The starting design was a helical minibinder of 63 residues that laid its second and third helices across a largely β-stranded surface of its target, a PAS domain-containing protein from Acetobacteraceae. All structures and binding effects described here were computed, not measured.

Target sequence: MPNLSFAETGQKNSPIICDDAIVRVHRSGIIELWDDNAVQMFGFAAEEAIGKSLDLIIPEKLRERHWKGWSYVVEQGVTGFNSDRTLTVPALRRNGSQIVVVFNMDIIRNHSGNIDAIKVVFRDIRKQP

Starting design: DEEFREEIRRIAEEMFERAEREYPDESELFEEFLRVFNYFIRNGQPRAALNVLYQYKEYIAAQ

Backbone model:
């Protein structure tokens, strides 16, 4: 699966390449990239999600804790977990139902070393790996 | 190893059973956590499965 084609133009015309959903979020909390697998997982089209806050998929009662942790990550450059460790939390789909998602995060830095964004990779656990 | 996996599964059963008793209106969400837990157990990742239990405990504490 070509990374450029997947990240910028969607997947190559291959029926089974990678089921993980890739979402990029600016340090401000605004969604910058929402791939086809994220559409399938959460139900929001890319044009609905890009430009919106991550609140879009965060259950209301978890938002305060999420943004407190988010602020710590973008200010300190520490996720609390390295990239090899997954997190498991509830999330919202477009229809209002809750799912439990498994993901990891990678910090994206600009050339000055400042945190620019967080790449979030959601694993599709509803399919067999 | 197999003893470790069985210990984790037993702990999970106690936690989810208690959660269903104390929070019956959230049974669908509990089933989602159990699905993820079983995914990791089936894939031979018992430490990841333990982390699911920890994250579930944190969710309950936020109630």

On binder helix 2, L29, F33, V36 and F40 formed a hydrophobic stripe over target T88, P90, Q98, V100, V102 and I125. Beside it, binder E32 made a salt bridge with target R126, a charge that also lay close to the binder's positive R35. From helix 3, V52 and Q55 rested on target T88, Y59 met target L62 and P90, and N51 hydrogen-bonded to the backbone of target T86. Each candidate was made by changing the best design so far.

## Candidate 1: R47G

R47G was predicted to be neutral and was not kept. Neither arginine nor glycine at this helix 3 position made a lasting contact with the target, so removing the side chain took nothing obvious from the interface.

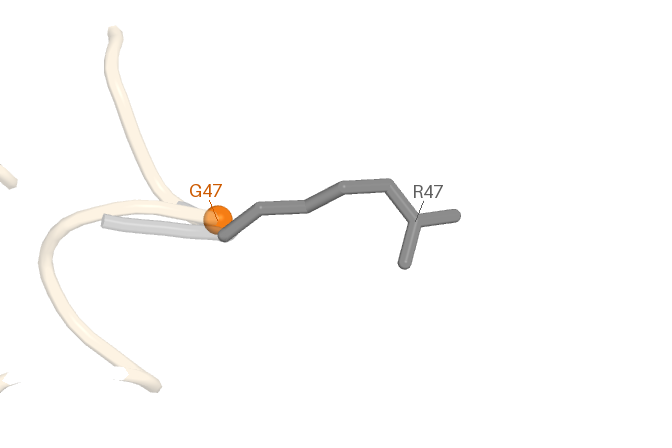
R47G is shown with the old side chain gray and the new residue orange; target residues, blue in close-ups, are too distant to appear here. These views use one predicted model apiece and draw its polar contacts as dashes; the description keeps to bonds found in a majority of the models.

## Candidate 2: E26F+E58I

E26F+E58I ranked about level with the starting design, which stayed in place. In a binder loop, E26 had only grazed target K61, and phenylalanine found no stable partner. On helix 3, isoleucine replaced a backbone hydrogen bond to target R65 with a glancing touch.

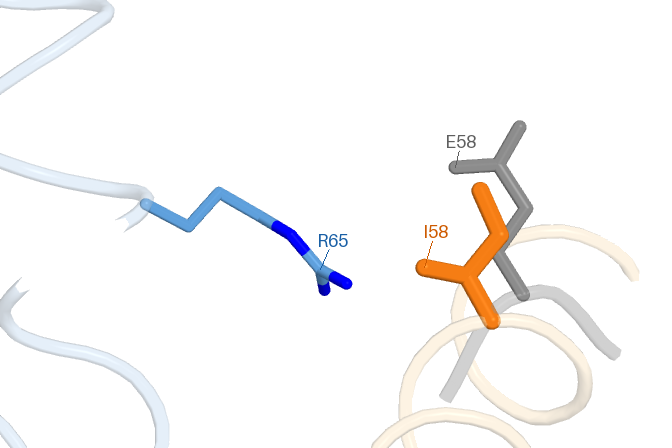
E58I is shown beside target R65, with the old binder laid onto the new pose.

## Candidate 3: E32Q+E58I

E32Q+E58I was predicted to bind more tightly and became the best design so far. Binder Q32 gave up the salt bridge to target R126 but hydrogen-bonded to the backbone of target Q98 and V100, while staying against I99 and V100. Binder I58 now leaned on target R65, and target V100 gained contact with binder L29 while losing it with V36.

Unlike glutamate, glutamine can both donate and accept hydrogen bonds, which suits exposed strand backbone. Since E58I had also appeared in a neutral pair, E32Q seemed the likelier cause, although neither change was tried alone.

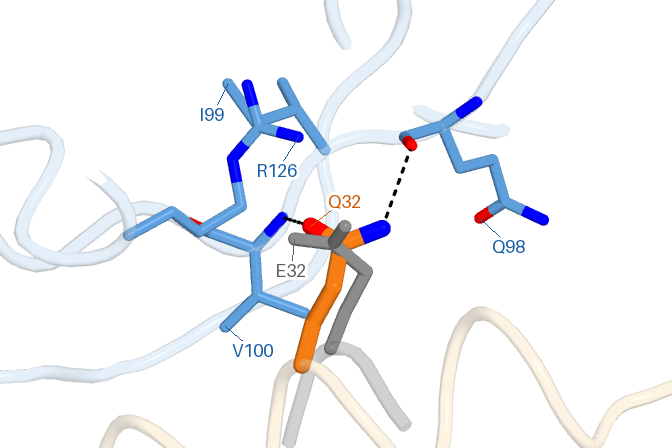
E32Q is shown with target Q98, I99, V100 and R126.

## Candidate 4: E31D

With E31D, the modelled interaction stayed much the same, and glutamate was retained. The change shortened an acidic side chain on helix 2, and neither version engaged the target, despite sitting next to binder Q32.

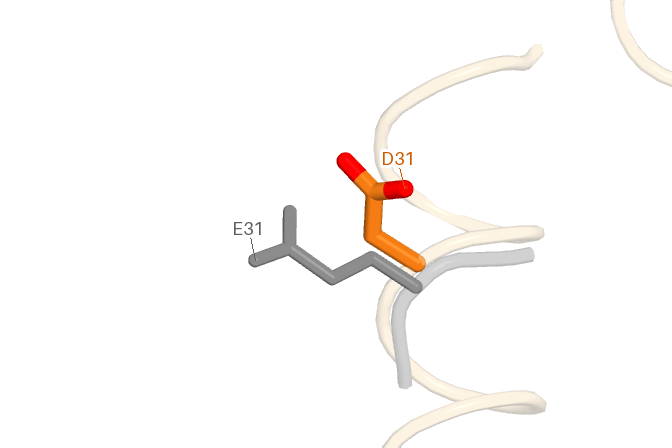
E31D is shown with no target residue near enough to draw.

## Candidate 5: A48P

A48P ranked higher and was carried forward. Neither residue held a contact with the target, but other parts of helix 3 gained some: N51 settled against target L87 and hydrogen-bonded to the backbone of T88, and Y54 hydrogen-bonded to target R65. Binder L29 lost touch with target P90. Proline restricts the backbone, so it may have helped by adjusting how helix 3 met the target.

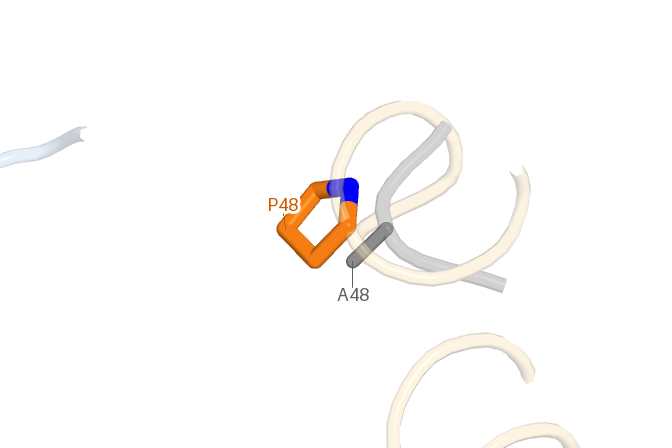
A48P is shown without target residues, none being close by.

## Candidate 6: V52A

V52A made little difference to predicted binding and was set aside. Alanine on helix 3 still reached target T88, as valine had, suggesting that this contact did not need a branched side chain.

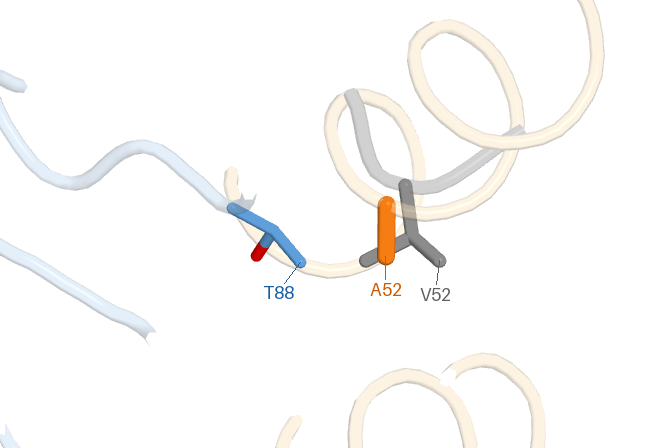
V52A is shown against target T88.

## Candidate 7: Q32L+R35M

Q32L+R35M was a far poorer predicted binder and was dropped. Beforehand, binder Q32 had hydrogen-bonded to the backbone of target Q98 and V100, and binder R35 to that of target R126. The variant could not be placed reliably, so its contacts were unknown. Leucine and methionine side chains cannot reproduce those bonds, a plausible reason for the loss, though the two effects could not be separated.

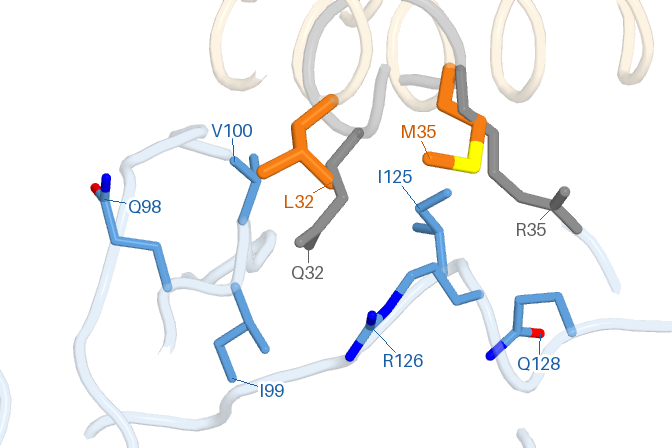
Q32L+R35M is shown with target Q98, I99, V100, I125, R126 and Q128.

## Candidate 8: V36A

V36A was predicted to be neutral, so valine stayed. From helix 2 it had touched target T88, V102 and I125, whereas alanine reached only I125. Hydrogen bonds from binder Q32 to target Q98 and from binder Y54 to target R65 also disappeared. New contacts may have compensated: binder L29 met target I99, and binder Q32 and R35 met target I125 as binder Y39 left it.

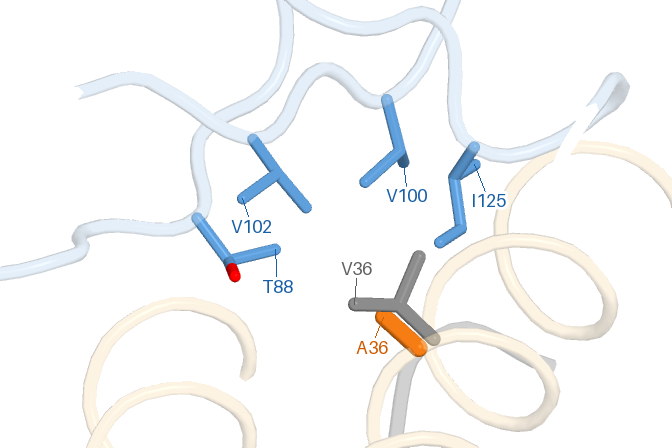
V36A is shown among target T88, V100, V102 and I125.

## Candidate 9: R35A+N51Y

R35A+N51Y weakened the modelled interaction and was not adopted. Binder A35 still touched target R126 but lacked arginine's hydrogen bond to its backbone. Binder Y51 made no lasting contact, where asparagine had lain against target L87 and bonded to the T88 backbone. Binder R42 and Y54 lost their hydrogen bonds to the target too. A bulky ring may be a poor substitute for a short amide beside a strand, but either change could have been responsible.

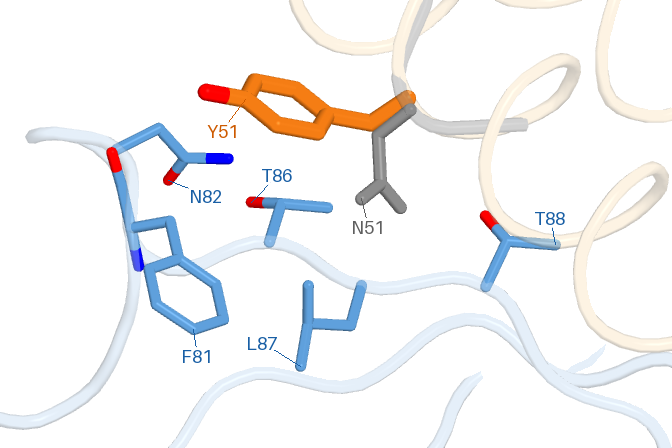
N51Y is shown with target F81, N82, T86, L87 and T88.

## Candidate 10: Q32Y+F40R

Q32Y+F40R ranked far lower and was discarded. No trustworthy bound arrangement emerged, leaving only the old contacts to reason from. Tyrosine removed the binder amide that had paired with the backbone of target Q98 and V100, while arginine put a charge where binder F40 had covered target T86 and V102. Either could have unseated helix 2.

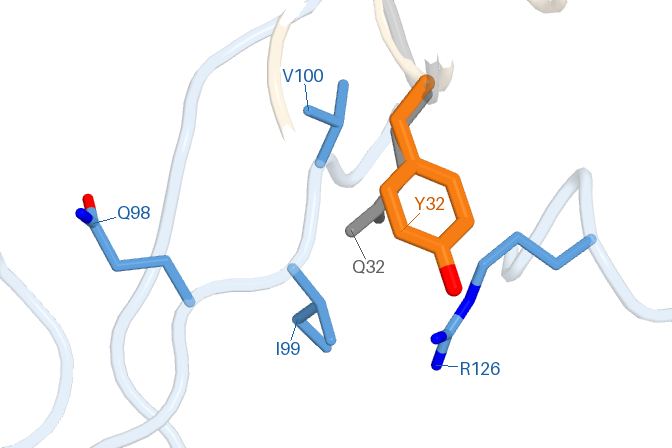
Q32Y is shown with target Q98, I99, V100 and R126, the variant being laid onto the earlier design's pose.

## Candidate 11: R42L+N51K

R42L+N51K was predicted to bind more weakly and was left behind. Binder L42 lost arginine's hydrogen bond to the backbone of target P129. Binder K51 bonded to the backbone of target T86, in place of asparagine's contacts with L87 and T88. The binder also shifted, and its F40 came away from target T86 and V102. The longer lysine may have favored a different seating, but N51 had again been changed only as part of a pair.

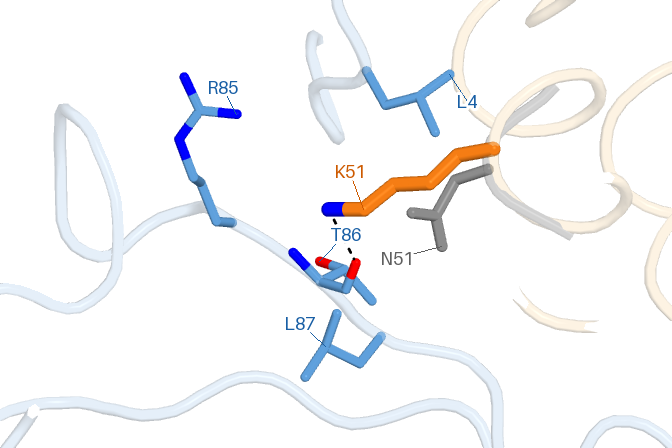
N51K is shown with target L4, R85, T86 and L87, with the old binder laid onto the new pose.

## Candidate 12: R35K

R35K left the ranking essentially unchanged, and arginine remained. Lysine both lay against target R126 and hydrogen-bonded to its backbone, just as arginine had. Either long, positive hydrogen-bond donor apparently served at this helix 2 position.

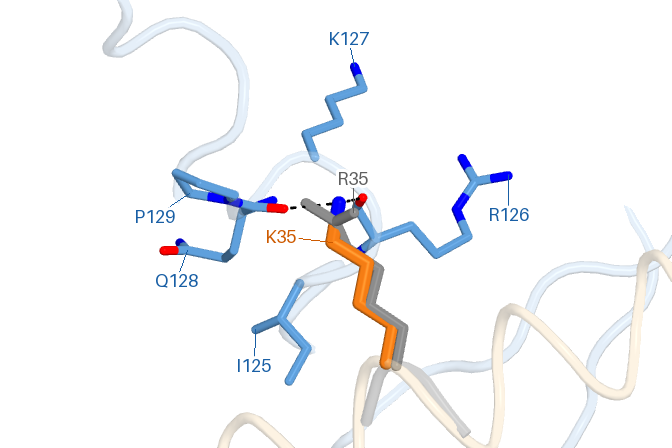
R35K is shown beside target I125, R126, K127, Q128 and P129.

## Candidate 13: Y59W

Y59W was neither a better nor a poorer predicted binder and was not kept. Tryptophan on helix 3 preserved tyrosine's contact with target P90 and its hydrogen bond to Q98, although binder F33 lost contact with target T88. Both side chains combine an aromatic face with a donor group, which probably made them interchangeable.

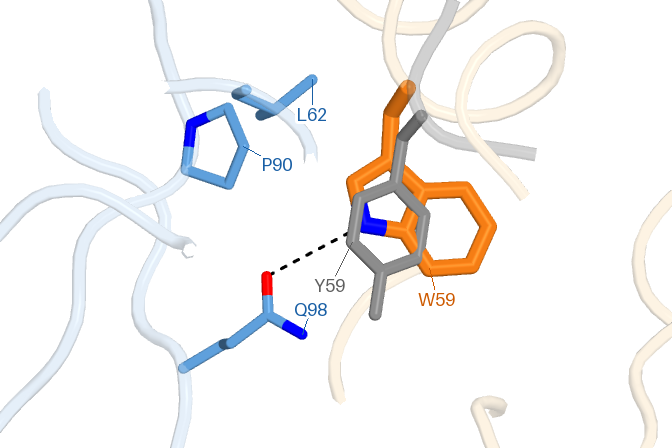
Y59W is shown with target L62, P90 and Q98.

## Candidate 14: Y56L

Y56L was predicted to bind far more tightly and became the best design so far. Neither residue at this helix 3 position had a persistent target contact, so the contacts did not explain the gain. Leucine favors helices and might have fitted better within the binder itself, but that remained conjecture.

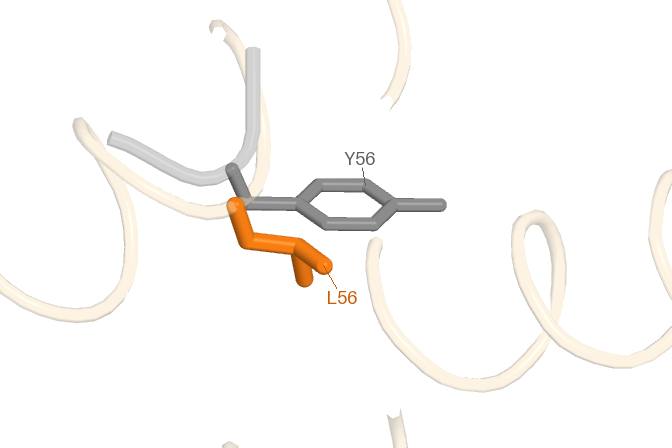
Y56L is shown with no target residue within drawing range.

## Candidate 15: L34E

After L34E, the modelled interaction was about as strong as before, and leucine was retained. On helix 2 it had only brushed target L4, and glutamate made no regular contact, so there seemed to be little to lose.

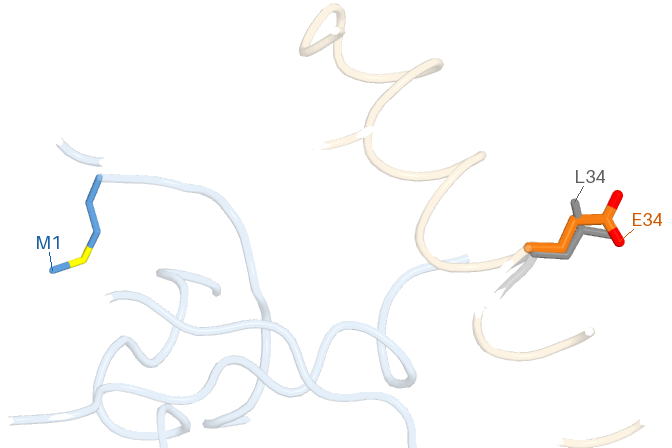
L34E is shown near target M1.

## Candidate 16: L29Q

L29Q was predicted to be strongly deleterious and was rejected. Leucine on helix 2 had nestled against target Q98 and V100, which glutamine only skimmed. The binder moved, and its N51 lost contact with target L87. This single change suggested that position 29 needed a nonpolar side chain, even though glutamine suited position 32, one helical turn away.

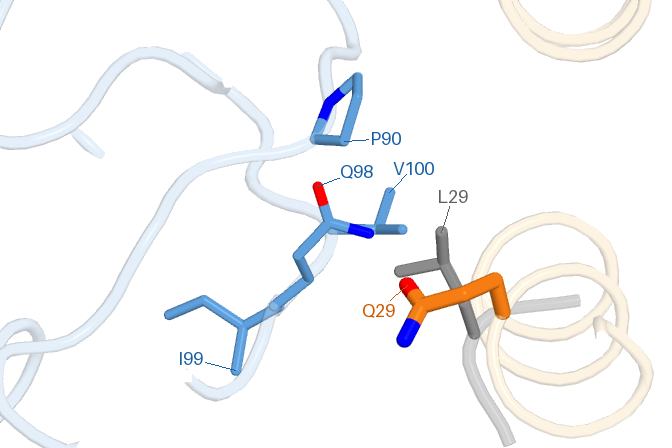
L29Q is shown with target P90, Q98, I99 and V100.

## Candidate 17: E31N

E31N ranked alongside the best design so far and was not taken up. Like glutamate and aspartate, asparagine here formed no sustained target contact, suggesting that the charge at this binder position mattered little.

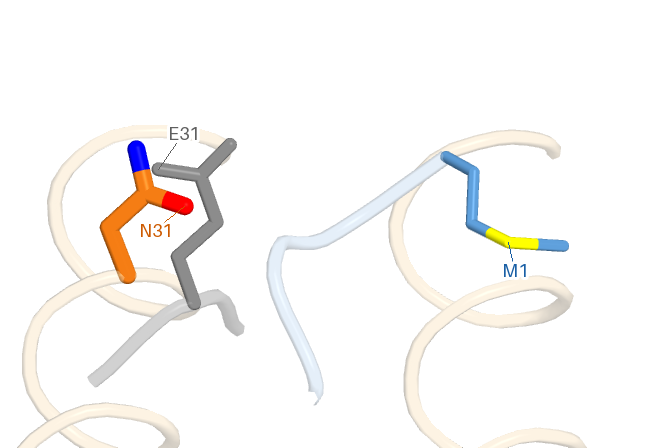
E31N is shown near target M1.

## The resulting design

The best design overall was candidate 14, which carried E32Q+A48P+Y56L+E58I. It ranked far higher than the starting design, and its interface was predicted with confidence.

Final design: DEEFREEIRRIAEEMFERAEREYPDESELFEQFLRVFNYFIRNGQPRPALNVLYQLKIYIAAQ

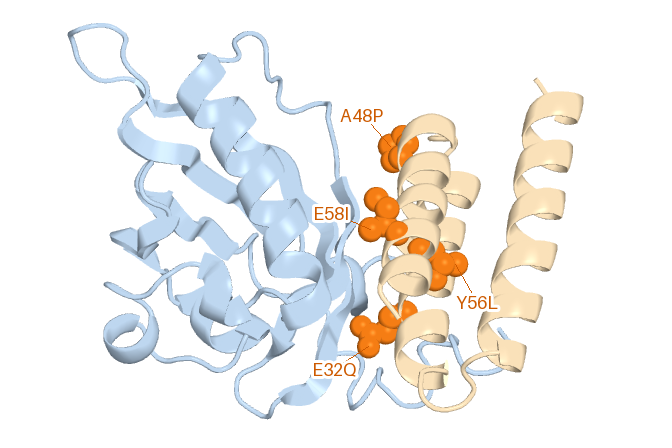
The whole final complex is shown with the target pale blue, the binder pale orange and the side chains that differ from the start as orange spheres.

The predictions favored a nonpolar stripe on binder helix 2, with L29 and F33 over target V100, and V36 and F40 over target V102. Around it they favored hydrogen bonds to the target's backbone: amides at binder positions 32 and 51 reached target Q98, V100 and T88, and binder R42 reached target P129. Aromatic donors completed the interface, with binder Y39 bonding to target R123, and tyrosine or tryptophan at binder position 59 meeting target P90 and Q98. Binder I58 rested on target R65, though its own contribution was never isolated. Proline at 48 and leucine at 56 of the binder each improved predicted binding without a lasting target contact.

The modelled binder tolerated alanine at 36 or 52, lysine at 35 and the changes tried at 31, 34 and 47. The clearest thing to avoid was trading its L29 for polar glutamine. On the less direct evidence of paired changes, the predictions also disfavored replacing the amides at 32 and 51, removing the donors at 35 and 42, and putting a positive charge at 40.